The target is a restriction endonuclease from Streptomyces, or possibly one domain of it: MAEQRPGPGSVEAKDLELIYKHFDGRKHDFETVASAVAARVLRGAGNSYVEGWLTRRSGDGGADFVGRLDIGIGLAGTSLVVLGQAKCVRLDNLVTAEQIARVVARLRRGWIGVYVTTGAYSVPTQTEMIEDQYPIYLVSLGG

The starting binder is a nanobody: EVQLVESGGGVVQPGGSLRLSCVASRISLDGAIMAWYRQTPGNQRDWLATILPFDYIRYADSVKGRFTVSRDNAKNTVYLQMNSLRPEDTALYYCRDKLLDYWGQGTLVTVSS

Predicted complex (target, then binder):
């Protein structure tokens, strides 16, 4: 696992600060970008992914966006629902295991999660997700 | 497999201009954080510019005002317009997808009389 936060004053840190400042107070705009970022990551793994829709027209449904991940081709293919969460926070904030667990708790059989943030994930948090085999992708815009 | 391919490098006189292209294949640039770097022999790659998903562009001080980055998602391409070129701009120029950490092979720019 790579180090999780860019160093102070680095190019990466300055880029993240601008992303945070732009989207702070613009939650739905950030969700649109996060959905596109998730699509790039999931398609980069060699799978077909279809962006769905942004949620949250009227209430807290627990997810910010949804999509469909298609694995395999033809008769061997299957489709998985993807639930996405987007968290625009200062780059010095860590996403907590509790926040990730709330997304995982909403997953049904055959679904996977994706969490997209301007913040970071600690190495212990990432290790826990892998060791417990949680079906979630953790994405940080800082790399 | 995903590839980034830079092009547009060449030989130009001081004060001249060049436009570099970075074409992505097998991945969309929508939502991407793309950056340009350059490298001279014996040195580390130097960051030049980043284009963020909302099309805000950040430049290194050494190139601000002379270089311009743009993105054309329909062509899956990022551009680097280089004006007022100087001999110290001679380098191998790379584009990078920062989120997925893909690099191109580079395109050579030589600025000389």
């Amino acid at each position: 696992m790579a180090e999780q936060r860019p160093g102070p004053g680095s190019v990466e840190a300055k880029d993240l600060e601008l992303i945070y400042k732009h989207f702070d107070g613009r939650k739905h705009d950030f969700e649109t970008v996060a959905s596109a970022v998730a699509a790039r990551v999931l398609r980069g793994a060699g799978n077909s992914y279809v962006e769905g829709w942004l949620t949250r027209r009227s209430g807290d449904g627990g997810a910010d966006f949804v999509g469909r991940l298609d694995i395999g081709i033809g008769l061997a293919g299957t489709s998985l629902v993807v639930l996405g969460q987007a968290k625009c926070v200062r780059l010095d904030n860590l996403v907590t295991a509790e926040q990730i667990a709330r997304v995982v708790a909403r997953l049904r059989r055959g679904w996977i999660g994706v969490y997209v943030t301007t913040g970071a994930y600690s190495v212990p948090t990432q290790t826990e997700m892998i060791e417990d085999q949680y079906p979630i992708y953790l994405v940080s815009l800082g790399g | 497999e995903v590839q980034l391919v830079e092009s547009g490098g060449g030989v130009v006189q001081p004060g001249g201009s060049l436009r570099l292209s970075c074409v992505a294949s097998r991945i969309s640039l929508d939502g991407a954080i793309m950056a340009w770097y350059r490298q001279t022999p014996g040195n580390q790659r130097d960051w030049l510019a980043t284009i963020l998903p909302f099309d805000y562009i950040r430049y290194a001080d050494s190139v601000k005002g002379r270089f311009t980055v743009s993105r054309d998602n329909a062509k899956n391409t990022v551009y680097l317009q280089m004006n007022s070129l100087r001999p110290e701009d001679t380098a191998l120029y790379y584009c990078r997808d920062k989120l997925l950490d893909y690099w191109g092979q580079g395109t050579l720019v030589t600025v000389s009389s």

The site is largely helical. On the target, Val11, Leu18, Ile19, Phe23, Val33, Val37 and Val41 offer nonpolar surface alongside the charged Glu12, Asp15 and Arg40, with Ser140 and Leu141 nearby. Residues are numbered sequentially along each chain, not by an antibody scheme. All structures and binding outcomes here come from computational prediction, not measurement. Each variant edits the binder and is compared with the parent sequence, the best design so far.

The binder's Phe54, in CDR2, rests against target Ile19, His22 and Phe23. Is binding better after F54G, or not?

Result: Not. It is predicted to be worse. Gly54 keeps no stable contact and the binder shifts, probably because glycine leaves nothing to cover this largely nonpolar patch. The parent sequence stays.

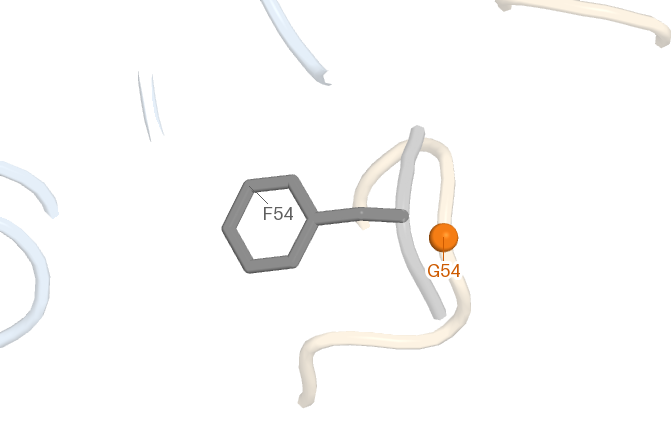
F54G, with the parent sequence laid onto the new pose; close-ups show old side chains in gray, new ones in orange and target residues in blue, though none is near enough here. In every panel, a dashed line is a polar contact in that particular model; the text goes by what most predictions agree on, which may be fewer bonds.

In CDR3, Leu99 touches target Val37 and Leu141. Is L99F likely to hurt the interaction?

Result: Yes, it is predicted to hurt badly, and the edit is dropped. The binder has no reliable placement, so new contacts cannot be read. Phenylalanine's rigid ring may be too large for the space.

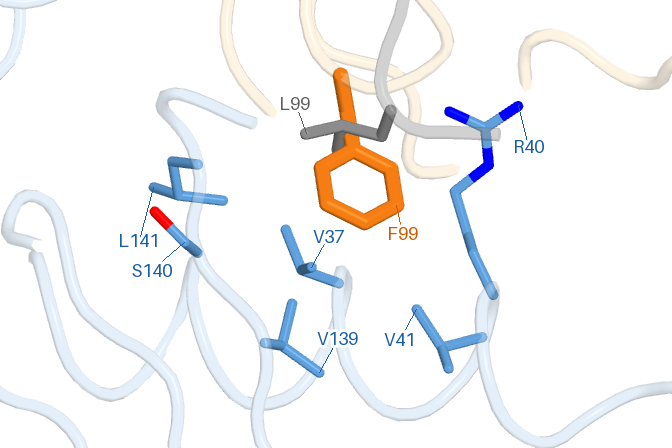
L99F with target Val37, Arg40, Val41 and Leu141.

Leu29 of CDR1 only grazes target Arg40. Is L29I harmful or helpful?

Result: Harmful, by prediction, so leucine stays. Ile29 also grazes Arg40, while binder Asp30 loses its backbone hydrogen bond to that residue. Branching nearer the backbone may disturb the loop, but the contacts give no clear explanation.

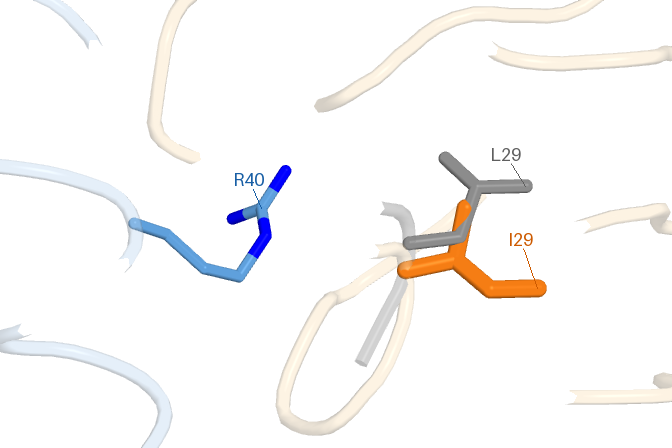
L29I beside target Arg40.

Asp30, also in CDR1, makes that backbone bond to target Arg40 and sits near the like-charged target Glu51. Does D30Y improve binding, or not?

Result: Predicted binding is about unchanged, and the parent sequence stands. Tyr30 lies against target Ala36. The new packing and the relief of repulsion may simply offset the lost bond.

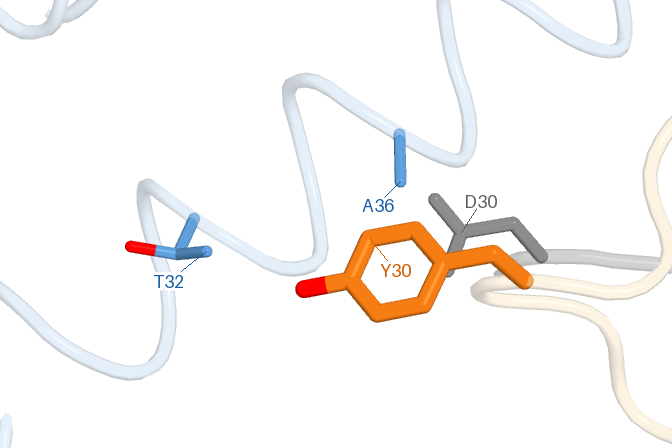
D30Y with target Thr32 and Ala36.

Two binder residues hold target Arg40: Ser28 in CDR1 by a backbone hydrogen bond, and Asp97 in CDR3 by a salt bridge. Would you expect S28F + D97S to hurt the interaction?

Result: Yes, the predicted loss is large, and both edits are discarded. No dependable pose emerges. Disturbing two partners of Arg40 at once is a plausible cause, but neither edit can be blamed individually.

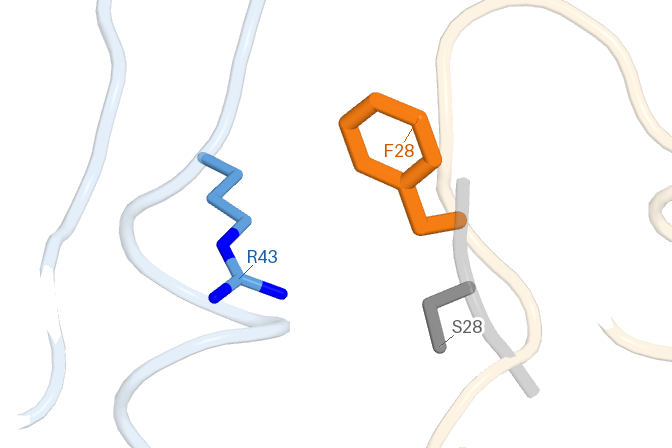
S28F, one edit of the pair, near target Arg43.

Leu100 in CDR3 leans on target Val41. Is L100Y helpful or harmful?

Result: Neither, according to the prediction, so leucine remains. Tyr100 lies along target Arg40, and the binder shifts, bringing its Ile33 onto target Val37 and Leu141 while other contacts lapse. This looks like an even exchange.

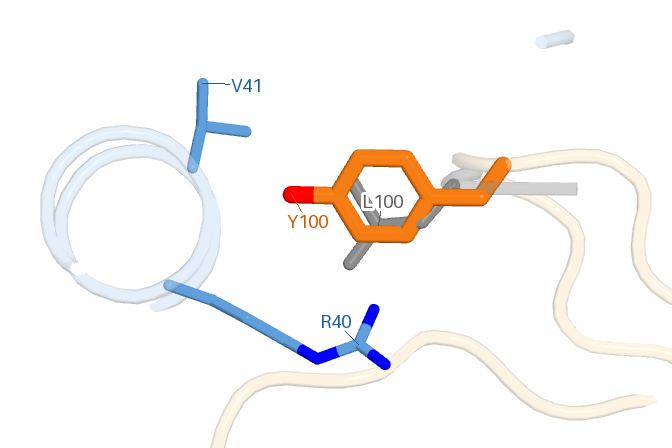
L100Y with target Arg40 and Val41.

Tyr56 in CDR2 sits against target Leu18. Is binding better after Y56D, or not?

Result: Not. It is predicted to be far worse, with no trustworthy pose, and the edit is set aside. A short, charged side chain is probably a poor partner for leucine's hydrocarbon surface.

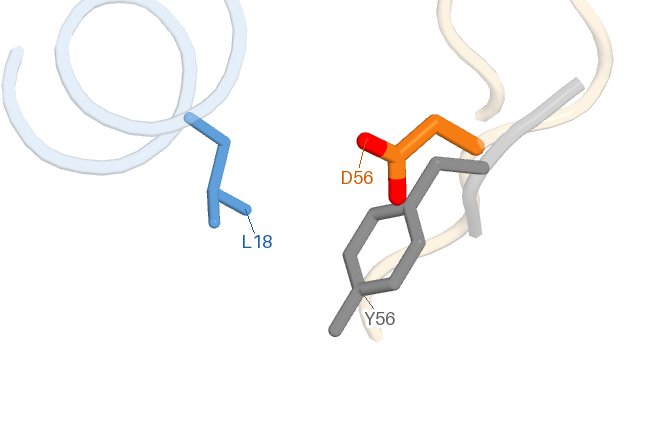
Y56D laid onto the parent sequence's pose, beside target Leu18.

F54Y adds a hydroxyl to the CDR2 ring that touches target Ile19, His22 and Phe23. Is it likely to hurt the interaction?

Result: No, the modelled interaction stays about the same, and phenylalanine is retained. The pose shifts and Tyr54 settles on target Thr32 and Val33. Taken with F54G, this suggests that a ring is useful here but has more than one place to rest.

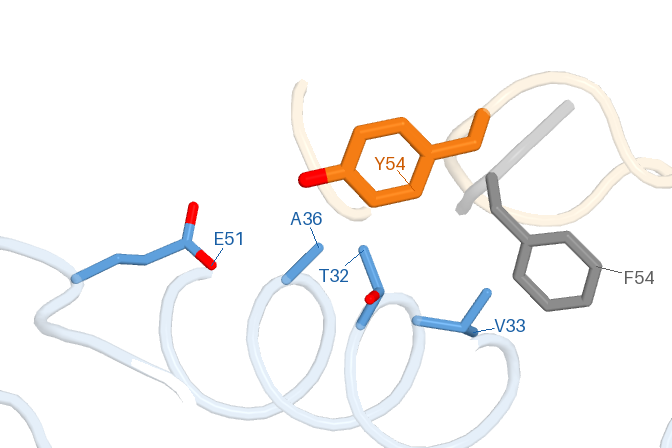
Y54 of the F54Y variant near target Thr32, Val33, Ala36 and Glu51, with the parent sequence laid onto the new pose.

Y56F removes the hydroxyl from the CDR2 residue touching target Leu18. Is that harmful or helpful?

Result: Harmful, the prediction says, so it is not kept. Phe56 touches target Leu18 and His22, while binder Phe54 trades target Ile19 and His22 for Val33. The contacts do not settle why this is worse, but making position 56 less polar is apparently not enough.

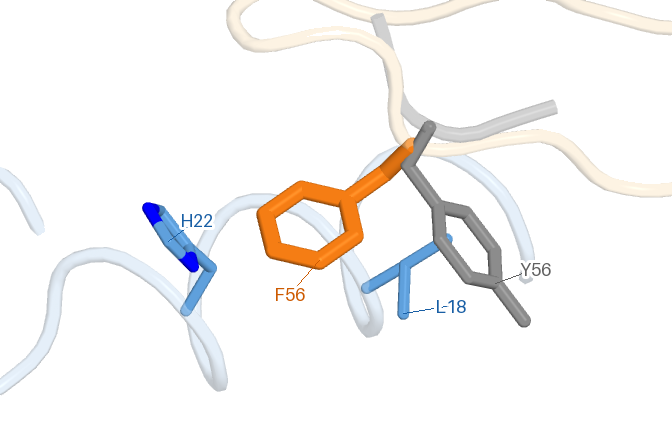
Y56F with target Leu18 and His22.

L100D puts an acid where CDR3 meets target Val41. Does binding improve, or not?

Result: It does not; predicted binding is worse, and the parent sequence stays. Asp100 forms a salt bridge with target Arg40, but the pose shifts and binder Phe54 leaves target Ile19. Since tyrosine is tolerated here, bulk and nonpolar surface may be worth more than another charge pair.

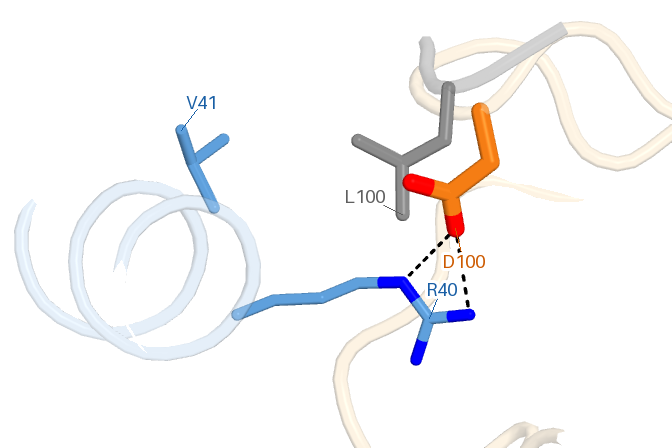
L100D with target Arg40 and Val41.

In CDR1, Ser28 has a backbone bond to target Arg40, and Gly31 brushes target Ala36, Val37 and Arg40. Is S28P + G31I likely to hurt the interaction?

Result: Yes, it is predicted to hurt, and neither edit is kept. Ile31 meets target Ala36, but Pro28 makes no lasting contact, and binder Asp30 and Ala32 lose their hold on Arg40. Adding proline and removing glycine both restrict a backbone, so either could reshape the loop.

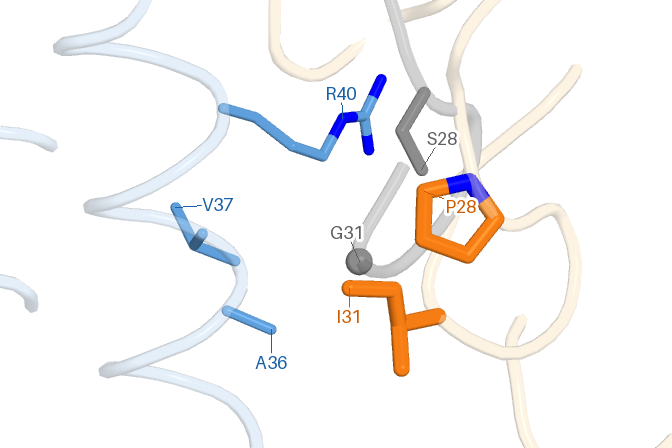
S28P + G31I with target Ala36, Val37 and Arg40.

Y56I replaces the CDR2 tyrosine against target Leu18 with a branched hydrocarbon. Is it harmful or helpful?

Result: Helpful, by prediction, and this variant becomes the parent sequence. Ile56 touches target Leu18 and His22, while binder Phe54 moves from target Ile19 and His22 to Asp29 and Val33. Phe56 reaches the same two residues yet fares worse, so a compact aliphatic shape probably matters.

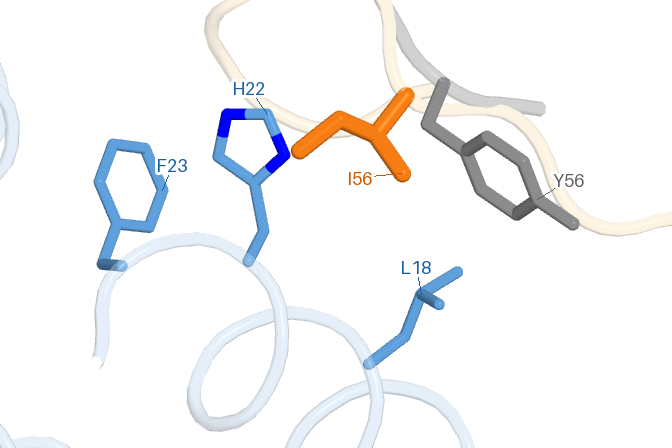
Y56I with target Leu18, His22 and Phe23.

In CDR2, Pro53 touches target Val33. Binder Arg58 forms a salt bridge with target Asp15, bonds to the backbone of Val11, and lies against Leu18 and the like-charged Lys14. Is binding better after P53Y + R58W, or not?

Result: Not. It is predicted to be much worse, and the pair is dropped. Tyr53 touches target Ala36, and Trp58 touches Leu18 and Ile19. Arginine's polar bonds vanish, as does the hydrogen bond from binder Thr50 to Asp15. Stripping partners from Asp15 is a likely cost, though losing proline may contribute.

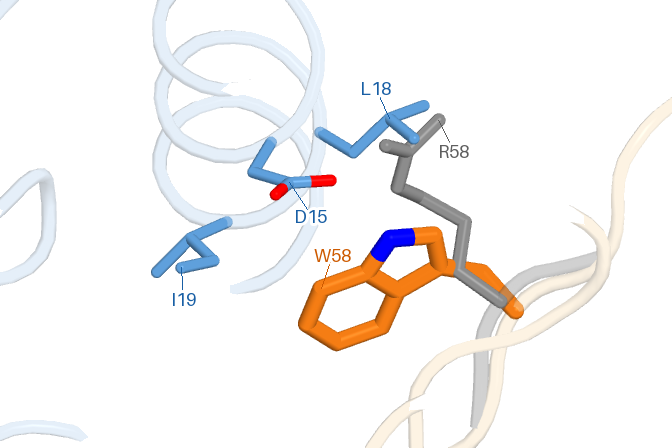
R58W, one edit of the pair, with target Asp15, Leu18 and Ile19 and the parent sequence laid onto the new pose.

Leu52 in CDR2 now contacts target Leu18 and Ile19. Would you expect L52M to hurt the interaction?

Result: No, it is predicted to help, and the parent sequence takes it on. Met52 lies against target Asp15 and Ile19, while binder Phe54 regains target His22 and binder Ile27 regains target Arg40. Methionine's flexible, unbranched chain may let the surrounding residues settle more snugly.

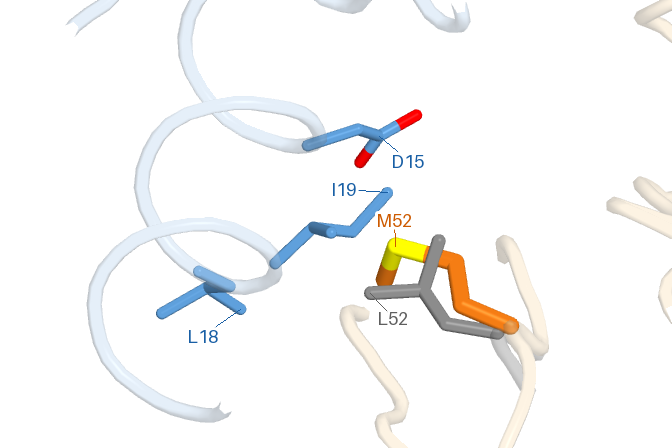
L52M with target Asp15, Leu18 and Ile19.

Ile57 in CDR2 just skims target Leu18, and Tyr102 in CDR3 skims target Gly44. Is I57K + Y102D harmful or helpful?

Result: Neither, in the prediction, and the pair is not adopted. Lys57 remains marginal and Asp102 has no consistent contact. Binder Arg96 gains a salt bridge with target Glu12, while binder Leu100 loses target Arg40 and Val41. Both edited positions seem peripheral enough to accept charge.

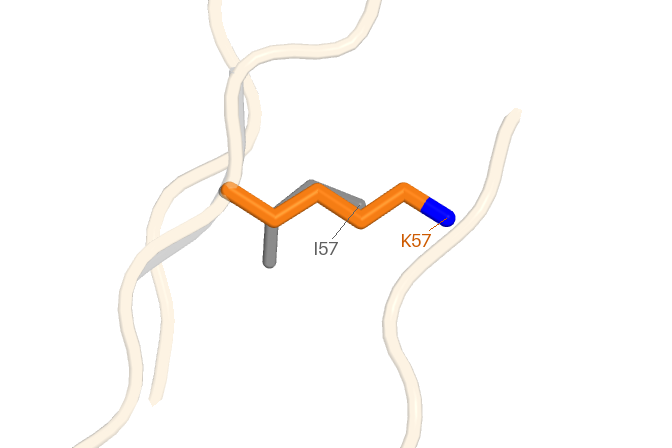
I57K, one edit of the pair, with no target residue near enough to show.

In the current parent sequence, Ile56 of CDR2 touches target Leu18, His22 and Phe23. Does I56L improve binding, or not?

Result: Predicted binding is essentially level, so isoleucine stays. Leu56 touches target Leu18, Ile19 and His22. The patch appears to favor an aliphatic side chain of this size, wherever it branches.

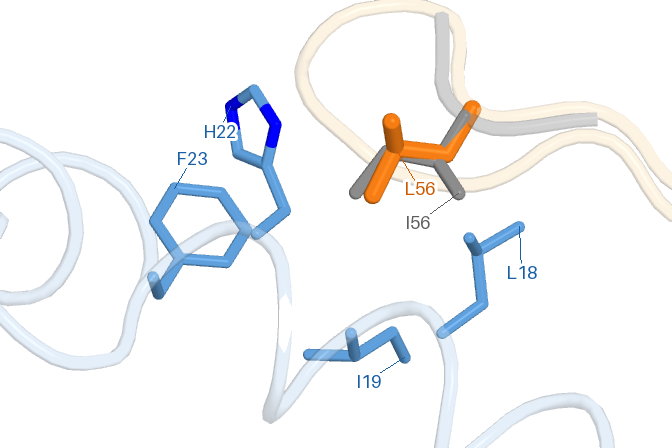
I56L with target Leu18, Ile19, His22 and Phe23.

In CDR3, Lys98 forms a salt bridge with target Asp15, and Leu99 touches target Val37 and Leu141. Is K98N + L99H likely to hurt the interaction?

Result: No, it is predicted to help, and both edits enter the parent sequence. Asn98 hardly reaches target Val11 and Asp15, while His99 keeps Leu141 and hydrogen-bonds to the backbone of target Ser140. Binder Arg96 pairs with target Glu12, and binder Ile33 meets target Ile19. Histidine's smaller, polar ring may suit a spot that phenylalanine does not, though the gain cannot be assigned to either edit.

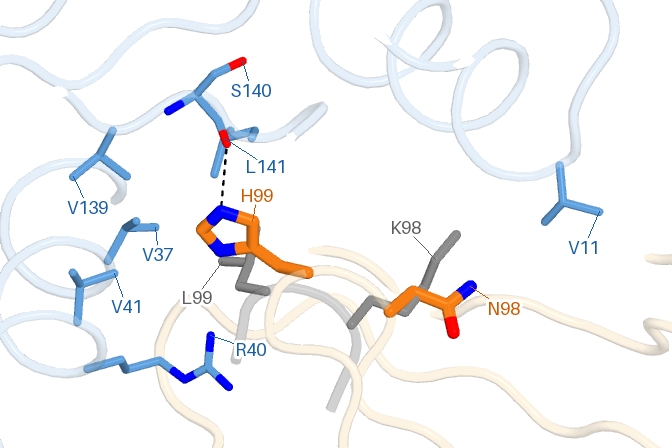
K98N + L99H with target Val11, Val37, Ser140 and Leu141.

Ile33 in CDR1 now rests on target Ile19. Is I33W harmful or helpful?

Result: Harmful, as modelled, so isoleucine is kept. Trp33 touches target Glu12, Asp15, Leu16, Ile19 and Leu141 and hydrogen-bonds to Asp15, while binder Ile56 loses target Phe23. The large ring may crowd the interface despite its extra contacts.

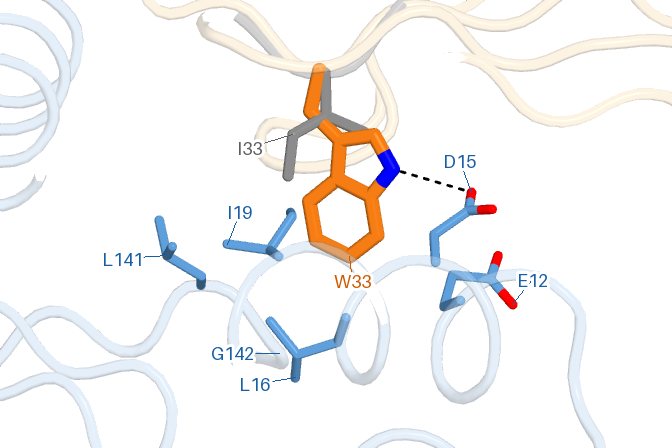
I33W with target Glu12, Asp15, Leu16, Ile19 and Leu141.

The best design carries L52M + Y56I + K98N + L99H and is predicted, with a confidently placed interface, to bind far better than the start: EVQLVESGGGVVQPGGSLRLSCVASRISLDGAIMAWYRQTPGNQRDWLATIMPFDIIRYADSVKGRFTVSRDNAKNTVYLQMNSLRPEDTALYYCRDNHLDYWGQGTLVTVSS

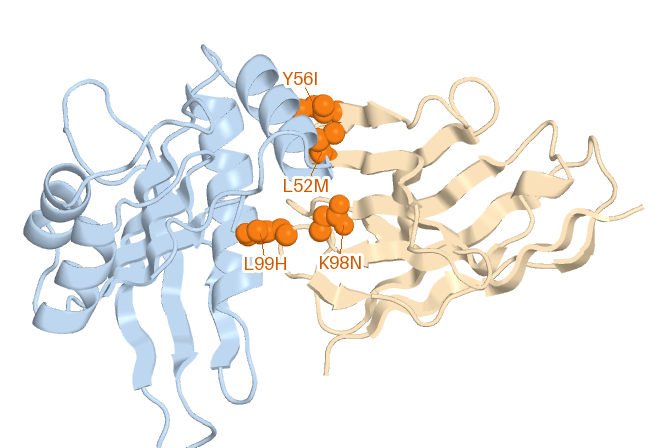
The final complex, with the target in pale blue, the binder in pale orange and the changed side chains as orange spheres.

The predictions favor a binder whose CDR2 covers the target's Leu18, Ile19, His22, Phe23 and Val33, using flexible methionine at 52, an aromatic ring at 54, and isoleucine or leucine at 56. Around this packing, the best design keeps binder Thr50 and Arg58 on target Asp15, binder Ser28 and Asp97 on target Arg40, and binder Arg96 on target Glu12. In CDR3, the predictions favor Asn98 with His99, which reaches the backbone of target Ser140, and leucine or tyrosine at 100.

They disfavor glycine at binder position 54, aspartate at 56 or 100, phenylalanine at 56 or 99, tryptophan at 33 and isoleucine at 29, along with the paired edits that replace Ser28 or Arg58. A new salt bridge or a wider spread of contacts does not by itself improve predicted binding; the fit of the side chain appears to matter more.